# Fitting a nanobody to a mixed surface on a lysozyme inhibitor

The site on this lysozyme inhibitor from Aliiroseovarius sp. posed a problem of mixed chemistry. Its strands offered methionine, valine and leucine side chains, while polar and charged groups lay close by. A binder had to cover the greasy surface without leaving those groups stranded. All structures and outcomes here were computed, and no experiment backs them.

Target sequence: MRIRFTAFAAACLTLAALPASADGVFSCTDRNQSLHFVFYGDGNQGGHMYMNNLQVAVLDTYRVNSISVRARVAGNTAPTEFVFNSSRQMVYVELGDTSTELCAASVRID

Starting nanobody: DVQLQESGGGLVQAGGSLRLSCAASGSILNFFTIGWWRQAPGKEREFVARILVSILTDLADSVKGRFTISIDSAENTLALQMNRLKPEDTAVYYCFADRVGDYWGQGTQVTVSS

Structure prediction before any mutation:
């Protein structure tokens, strides 16, 4: 897996496409705003979150099984975890013991 | 650079209501988290409420049922509606945003008299 530095460029990345090196993408389909989650290394080598084509978070990720990746915002101490389920095509948010559907998503897995 | 400016603080009697607003430079919708923290005299700053990814609300247990957090996208502001205020809600309230880093407003004073 290779991480490209395209996510570090400030103004140029606000209009950029998702990083070409990403090998997993969940894109929310039931929202008025674009929300994308991208992953590297089959979900084991981190990721990014984009809202309206702006990177809003860096993710620590790990693959749980063939259909599920989990992520937390890097460096964030709050107990918020995202769950990406490719079989159900859903993104979930876990807040403490509560799991909530965040969005239905289109899924690209390379 | 993100700038946050709070408004709407003031003095209110117990049982009353107050609405805080936070204006942000740039779109209010482009944050991983945006919300409110508060600090009472002699106490540590504590979480009050947040909106995650412009969709999900999360409130501290001490304010559930009394406070409501919302985004007004037309005005590009974050709001905190505070109802049934108690003297223990007296604090400086800070707008907080997270977008690959933490941003804090300067705070607005809320004082609840008995």
């Amino acid at each position: 897996m290779r991480i490209r530095f395209t996510a570090f460029a400030a103004a140029c990345l606000t209009l950029a496409a998702l990083p070409a090196s990403a090998d997993g993408v969940f894109s929310c389909t039931d929202r008025n705003q674009s929300l994308h989650f991208v992953f590297y290394g089959d979900g084991n080598q981190g990721g990014h979150m984009y809202m309206n084509n702006l990177q809003v978070a860096v993710l620590d990720t790990y693959r749980v099984n063939s259909i599920s990746v989990r992520a937390r915002v890097a460096g964030n101490t709050a107990p918020t975890e995202f769950v990406f389920n490719s079989s159900r095509q859903m993104v979930y948010v876990e807040l403490g013991d509560t799991s909530t559907e965040l969005c239905a998503a289109s899924v690209r897995i390379d | 650079d993100v700038q946050l400016q709070e408004s709407g603080g003031g003095l209110v009697q117990a049982g009353g209501s107050l609405r805080l607003s936070c204006a942000a430079s740039g779109s209010i919708l482009n944050f991983f988290t945006i919300g409110w923290w508060r600090q009472a005299p002699g106490k540590e700053r504590e979480f009050v409420a947040r909106i995650l990814v412009s969709i999900l609300t999360d409130l501290a247990d001490s304010v559930k049922g009394r406070f409501t957090i919302s985004i007004d996208s037309a005005e590009n502001t974050l709001a905190l509606q505070m109802n049934r205020l108690k003297p223990e809600d007296t604090a400086v309230y800070y707008c907080f945003a997270d977008r690959v880093g933490d941003y804090w407003g300067q705070g607005t004073q809320v004082t609840v008299s008995s």

Numbering runs sequentially along each chain, not by an antibody scheme. Every substitution was made in the nanobody, on the best design so far, called the template.

## Round 1: leucine 29 to asparagine, asparagine 30 to tyrosine, valine 53 to asparagine

Predicted binding was far weaker than for the template. In CDR1, Leu29 had rested on target Gln33, and Asn30 had hydrogen-bonded to target Asn52. In CDR2, Val53 had sat against target Met49, Met51 and Leu102, an unpromising place for a polar amide. The variant had no reliable pose, so its contacts were unknown.

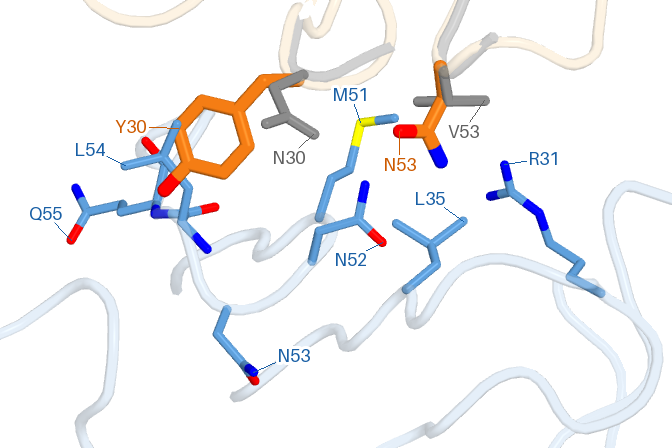
Valine 53 to asparagine and asparagine 30 to tyrosine, overlaid on the template's pose near target Met51 and Asn52, with old side chains gray, new ones orange and target residues blue. Only one of the repeated predictions is pictured each time, with dashes for its possible hydrogen bonds; some don't hold up in repeat predictions, and the text doesn't count them.

## Round 2: asparagine 30 to leucine, serine 54 to glycine, aspartate 98 to histidine

These substitutions sent predicted binding sharply down, and no dependable placement emerged. The original side chains had hydrogen-bonded to target Asn52, Gln33 and Asn76, respectively. Leucine and glycine had no side-chain groups to replace those bonds, which may have contributed.

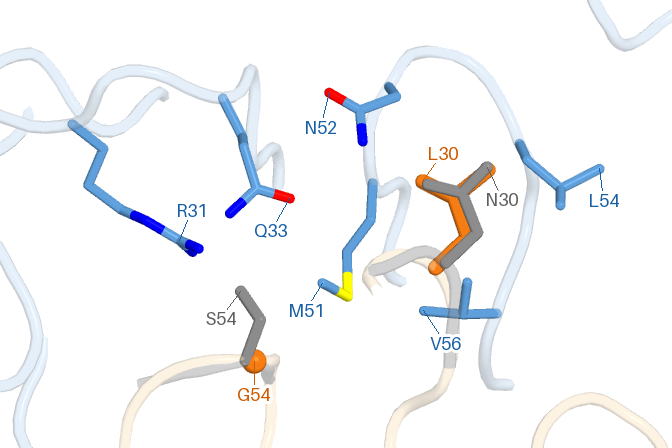
Asparagine 30 to leucine and serine 54 to glycine, overlaid on the template's pose near target Asn52 and Gln33.

## Round 3: leucine 29 to lysine, arginine 50 to phenylalanine, leucine 52 to isoleucine

This variant was predicted to bind worse. Ile52 settled against target Leu95, but Phe50 found no lasting contact where arginine had hydrogen-bonded to target Thr80. Lys29 only grazed target Gln33, and binder Ser54 lost its bond to that residue. The polar losses apparently outweighed the new packing.

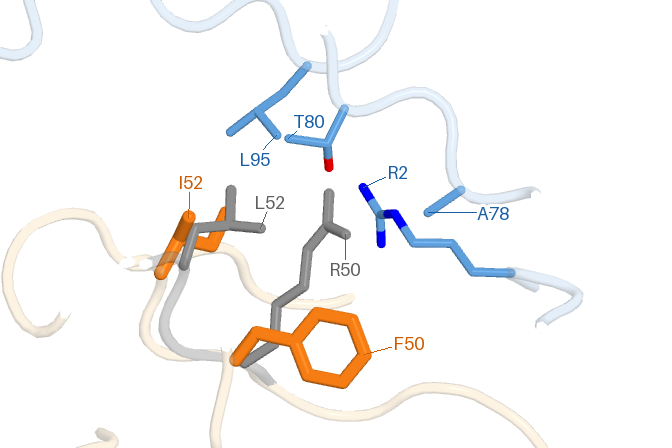
Leucine 52 to isoleucine and arginine 50 to phenylalanine, with target Thr80 and Leu95.

## Round 4: phenylalanine 31 to lysine, valine 53 to glutamine, arginine 99 to valine

Relative to the template, these changes greatly weakened the modelled association, leaving the pose uncertain. Phe31 had only brushed target Met51, whereas Arg99 in CDR3 had lain on target Leu54 and Val56. Valine may have lacked that reach, and Gln53 again brought an amide to a hydrophobic patch.

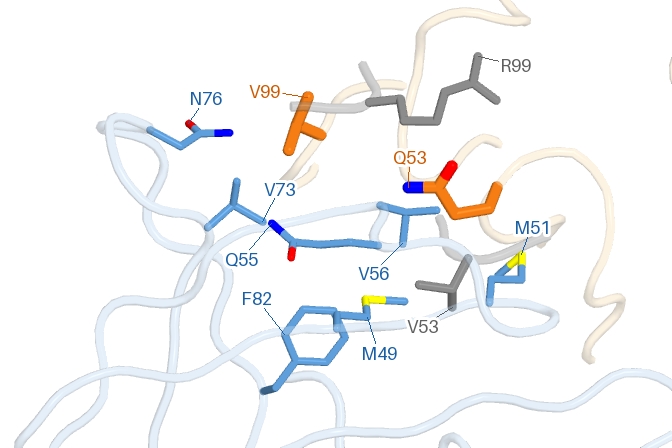
Valine 53 to glutamine and arginine 99 to valine, with target Met49, Met51 and Val56.

## Round 5: phenylalanine 31 to glycine, arginine 50 to proline, leucine 56 to isoleucine

In the prediction, this set seemed to hurt binding badly, and no trustworthy pose remained. Proline could not supply Arg50's bond to target Thr80 and, like glycine, might have disturbed the backbone. Leu56 had covered target Val93 and Leu102, but the effect of its milder replacement could not be separated.

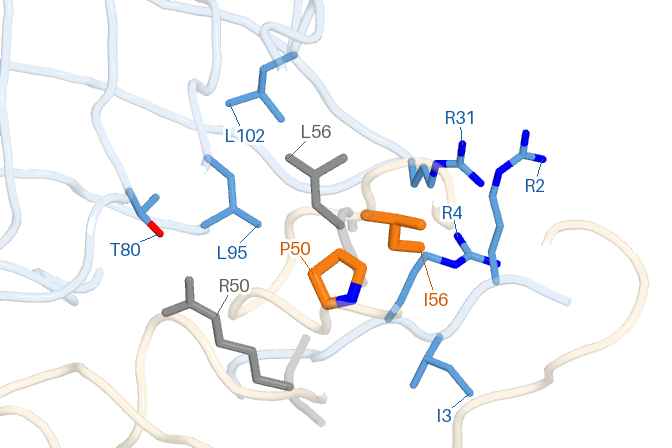
Leucine 56 to isoleucine and arginine 50 to proline, with target Thr80, Leu95 and Leu102.

## Round 6: phenylalanine 31 to tryptophan, isoleucine 55 to arginine

This pair was predicted to make a poorer binder. Trp31 still only skimmed target Met51. Ile55 had touched target Arg31 and Leu102, while Arg55 lay against Asp30, Leu35 and Leu102 without forming a salt bridge. An unpaired charge or the bulkier ring could have been costly, but the contacts did not settle it.

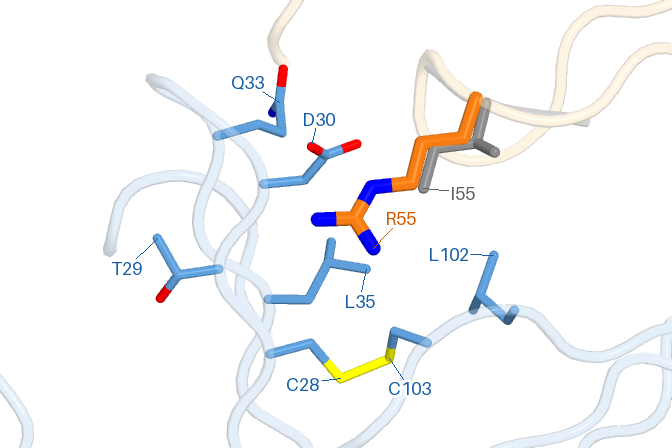
Isoleucine 55 to arginine, with target Asp30, Leu35 and Leu102.

## Round 7: aspartate 98 to tyrosine, valine 100 to alanine

Predicted binding strength seemed level with the template's. Tyr98 traded aspartate's bond to target Asn76 for packing on Val73 and Asn76 and a hydrogen bond to the Ala74 backbone. Ala100 lost valine's packing on target Val56 and Ala57 and its backbone bond to Val56. Gain and loss plausibly cancelled, and the starting design remained the template.

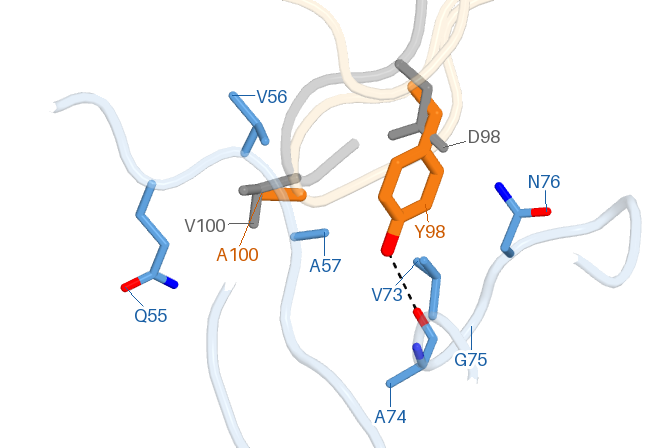
Aspartate 98 to tyrosine and valine 100 to alanine, with target Val56, Val73 and Ala74.

## Round 8: leucine 29 to phenylalanine, arginine 50 to tryptophan, leucine 52 to alanine

With these substitutions, predicted binding went down. Phe29 lay on target Asn32 instead of Gln33, Trp50 only grazed Thr80 and Leu95, and Ala52 made no lasting contact. Binder Val53 and Ile55 also slipped off target Met51 and Arg31, respectively, suggesting a looser fit across CDR2.

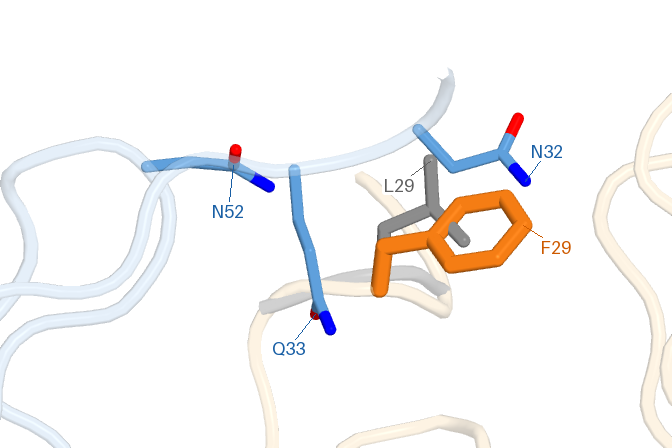
Leucine 29 to phenylalanine, with target Asn32 and Gln33.

## Round 9: arginine 50 to tyrosine, leucine 52 to alanine, serine 54 to glutamine

This variant was expected to bind much worse and could not be placed reliably. Tyrosine and glutamine could both form hydrogen bonds, but their shapes may not have suited the original links to target Thr80 and Gln33. Alanine also shortened a side chain that had brushed target Leu95.

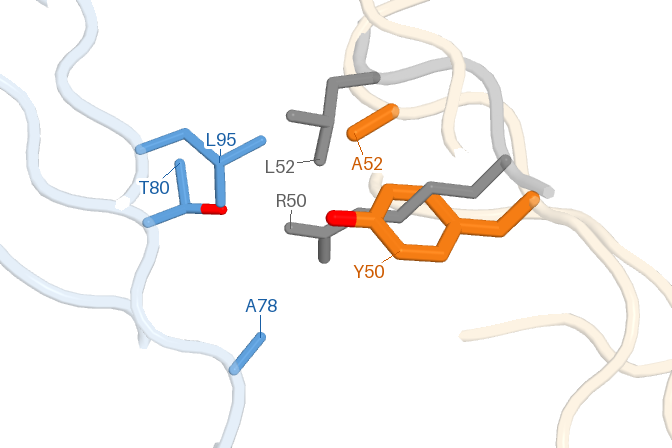
Arginine 50 to tyrosine and leucine 52 to alanine, with target Thr80 and Leu95.

## Round 10: isoleucine 55 to arginine, aspartate 58 to glutamate, aspartate 102 to glutamate

These changes strengthened the predicted association, and all were carried into a new template. This time Arg55 formed a salt bridge with target Asp30 and a hydrogen bond to Gln33, while packing on Leu35 and Leu102. Arginine's long stem and charged tip suited that mixed patch. Neither glutamate touched the target steadily, but given round 6, arginine could not take sole credit.

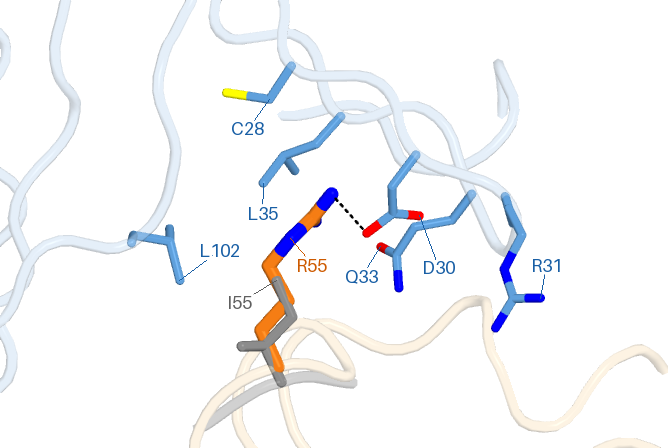
Isoleucine 55 to arginine, with target Asp30, Gln33, Leu35 and Leu102.

## Round 11: asparagine 30 to glutamine, arginine 55 to threonine, leucine 56 to tryptophan

This set seemed to damage predicted binding severely, leaving no credible pose. Threonine could not form the salt bridge to target Asp30, and tryptophan may have crowded target Val93 and Leu102. Gln30 also lengthened the side chain that had bonded to target Asn52.

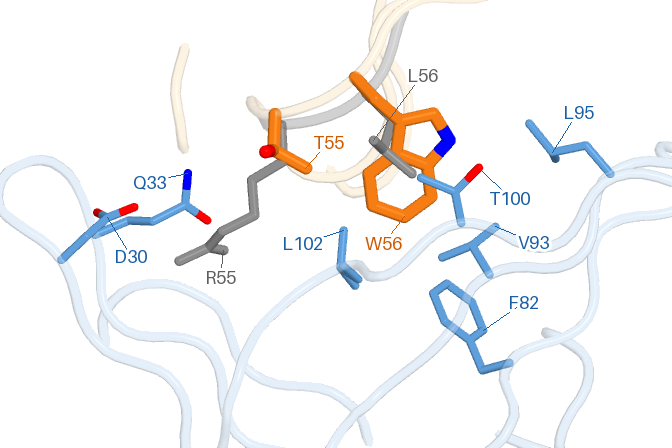
Arginine 55 to threonine and leucine 56 to tryptophan, overlaid on the template's pose near target Asp30 and Val93.

## Round 12: phenylalanine 31 to tryptophan, valine 53 to isoleucine, aspartate 98 to tyrosine

The result was predicted to be a far poorer binder, with no settled pose. Phe31 and Asp98 had made only glancing contacts. Isoleucine kept position 53 hydrophobic, so a tight fit against target Met49, Met51 and Leu102 was one possible explanation. Trp31, also present in round 6, was another.

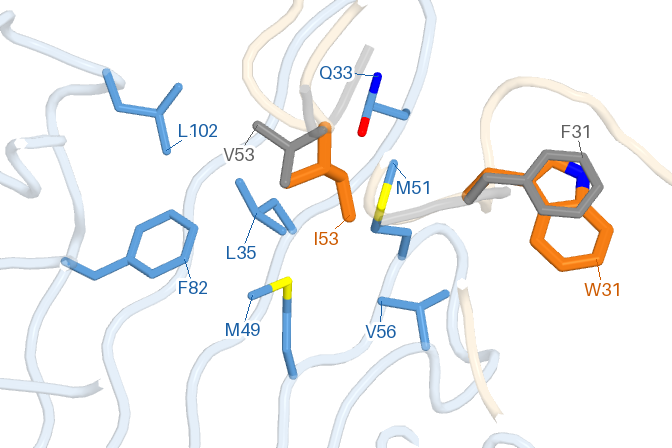
Valine 53 to isoleucine and phenylalanine 31 to tryptophan, overlaid on the template's pose near target Met49 and Met51.

## Round 13: leucine 52 to phenylalanine, leucine 56 to tyrosine, valine 100 to threonine

Modelled binding fell far below the template's, and the pose was unresolved. Both new rings added bulk near target Val93 and may have competed for room. Threonine put a hydroxyl where Val100 had packed along target Gln55, Val56 and Ala57.

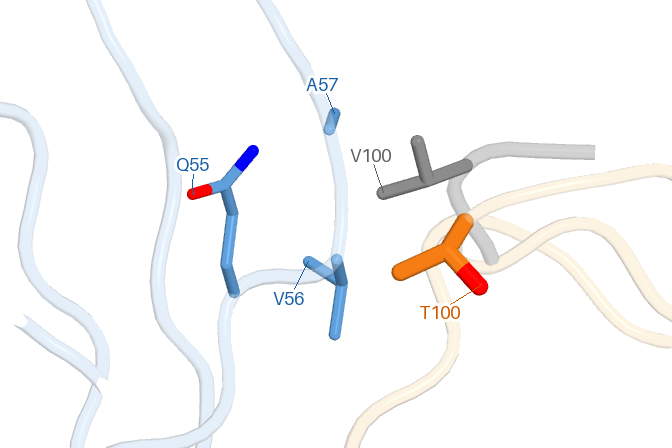
Valine 100 to threonine, overlaid on the template's pose near target Gln55, Val56 and Ala57.

## Round 14: valine 53 to threonine, arginine 55 to phenylalanine, arginine 99 to asparagine

Predicted binding dropped steeply with these substitutions. Thr53 kept target Met51 and made a backbone bond to Arg31, but lost Met49 and Leu102. Phe55 rested on target Arg31, with the Asp30 salt bridge gone, and Asn99 gave up arginine's packing on target Leu54 and Val56. New contacts elsewhere evidently did not compensate.

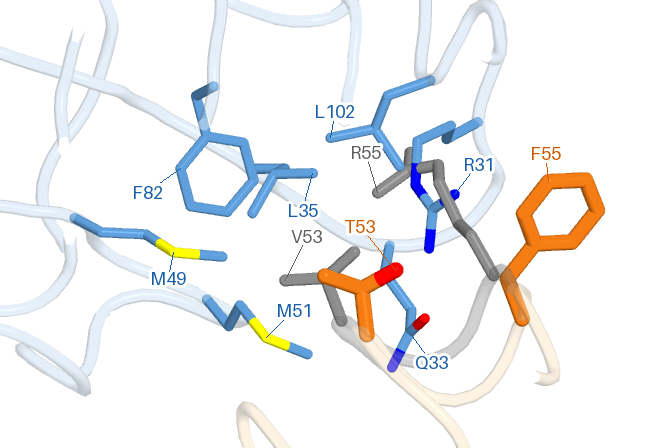
Valine 53 to threonine and arginine 55 to phenylalanine, with target Arg31, Met49 and Met51.

## Round 15: leucine 52 to phenylalanine, serine 54 to arginine

This variant was computed to bind far worse. Phe52 packed on target Thr80 and Val93, which leucine had only brushed, but Arg54 lost serine's bond to Gln33. Binder Asn30, Arg55 and Arg99 also lost contacts while other residues gained some, suggesting that the added bulk shifted the interface.

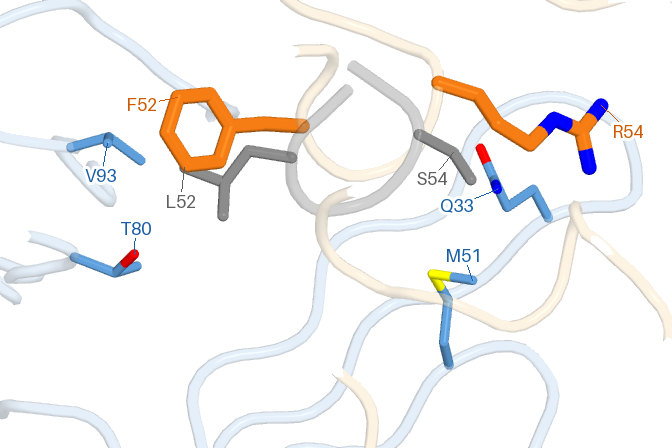
Leucine 52 to phenylalanine and serine 54 to arginine, with target Gln33, Thr80 and Val93.

## Round 16: phenylalanine 32 to leucine, leucine 52 to valine, aspartate 98 to tyrosine

These substitutions strengthened the modelled association and were all kept in the next template. Leu32 held target Met49 and Val73, exchanging Phe82 for Val56, and Val52 met target Leu95. Where aspartate had grazed target Asn76, Tyr98 packed on Ala57 and Val73 and bonded to the Ala74 backbone. Binder Arg50 and Trp37 gained contacts along the target loop from Thr77 to Pro79, perhaps because the smaller side chains allowed a closer seat.

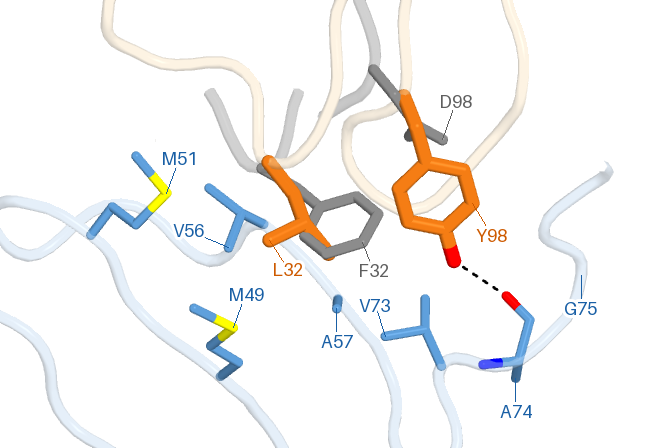
Phenylalanine 32 to leucine and aspartate 98 to tyrosine, with target Met49, Val73 and Ala74.

## Round 17: serine 54 to asparagine, leucine 56 to isoleucine

This pair seemed to help predicted binding, and the variant became the template. Ser54 had by then only skimmed target Gln33, and the longer asparagine restored a hydrogen bond. Ile56 kept target Val93 and exchanged Leu102 for Thr100. The recovered bond was a plausible cause, although neither change was tested alone.

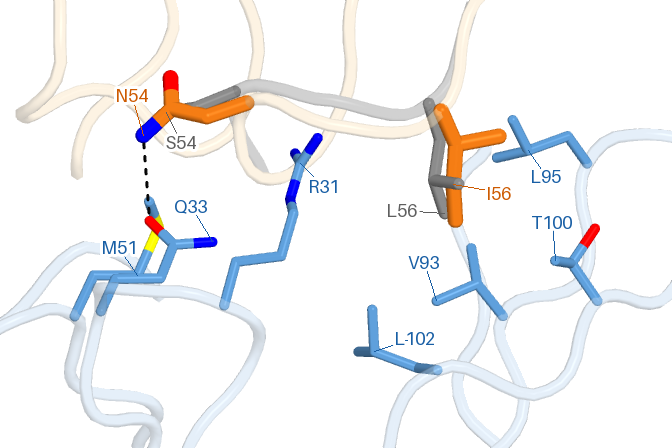
Leucine 56 to isoleucine and serine 54 to asparagine, with target Gln33, Val93 and Thr100.

## Round 18: arginine 50 to phenylalanine, asparagine 54 to threonine, glutamate 102 to aspartate

These changes were predicted to leave a poorer binder. Phe50 packed on target Ala78 and Leu95 but gave up arginine's hydrogen bonds to Thr80 and the Ala78 and Pro79 backbone. Glu102 had come to bond with target Thr77, which the shorter aspartate merely touched. Thr54 still bonded to target Gln33, though binder Val53 no longer did. The lost hydrogen bonds probably explained the decline.

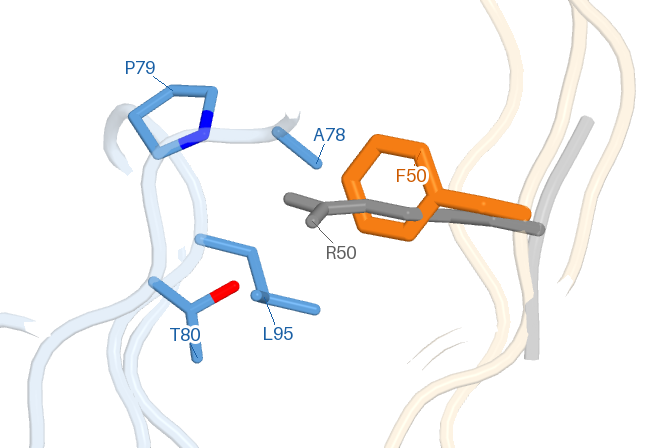
Arginine 50 to phenylalanine, with target Ala78, Pro79, Thr80 and Leu95.

## Round 19: leucine 29 to isoleucine, arginine 55 to tyrosine, phenylalanine 96 to isoleucine

Predicted binding seemed level with the template's, and the template was retained. Tyr55 replaced the salt bridge to target Asp30 with a hydrogen bond and lost arginine's bonds to the target backbone at Glu101 and Leu102. It also removed a positive charge from beside target Arg31, which may have offset those losses. Positions 29 and 96 had little contact before or after.

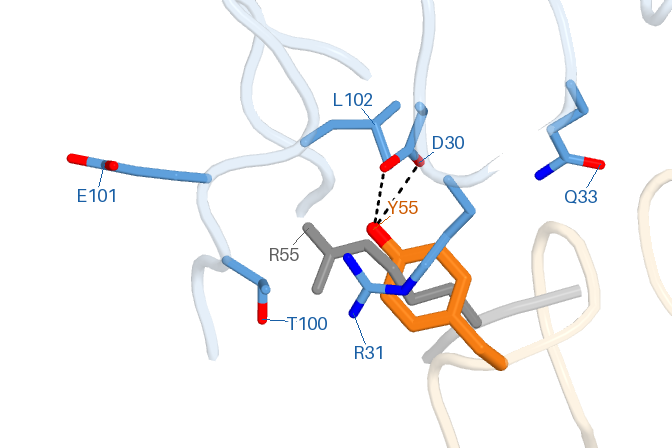
Arginine 55 to tyrosine, with target Asp30, Arg31, Glu101 and Leu102.

## The resulting design

The best design came from round 17 and carried the substitutions of rounds 10, 16 and 17. It was predicted to bind far better than the starting nanobody, with a confidently modelled interface.

Final sequence: DVQLQESGGGLVQAGGSLRLSCAASGSILNFLTIGWWRQAPGKEREFVARIVVNRITELADSVKGRFTISIDSAENTLALQMNRLKPEDTAVYYCFAYRVGEYWGQGTQVTVSS

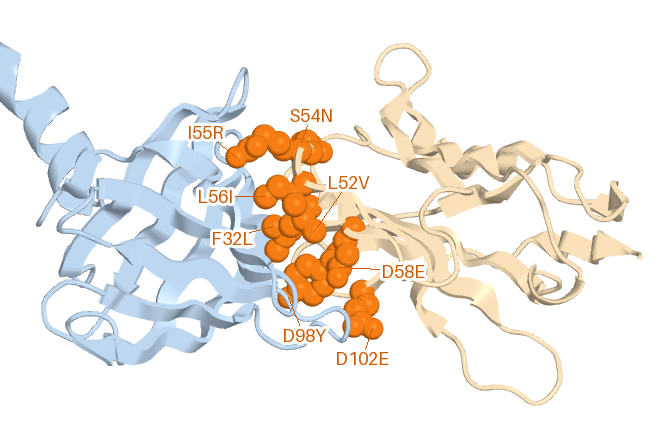
The final complex, with the target pale blue, the binder pale orange and side chains that differ from the start as orange spheres.

## What this target wants from a binder

The predictions favored modest aliphatic side chains over the target's strands: binder Leu32 on Met49, Val56 and Val73, Val52 on Leu95, and Ile56 on Val93. In CDR3, they favored Arg99 and Val100 along target Val56, and Tyr98 with its ring on Val73 and a bond to the Ala74 backbone.

At the polar edges, they favored side chains that reached a partner: binder Arg50 to target Ala78, Pro79 and Thr80, Glu102 to Thr77, and Asn54 to Gln33. Position 55 suited a long hydrogen-bond donor facing target Asp30, with arginine retained and tyrosine apparently tolerated.

The changes to avoid were replacing binder Arg50 or Val53, altering Asn30 or Arg99, and putting aromatic rings at 52 or 56. Every such variant was predicted to bind worse, although each carried other substitutions, so these remained patterns rather than isolated effects.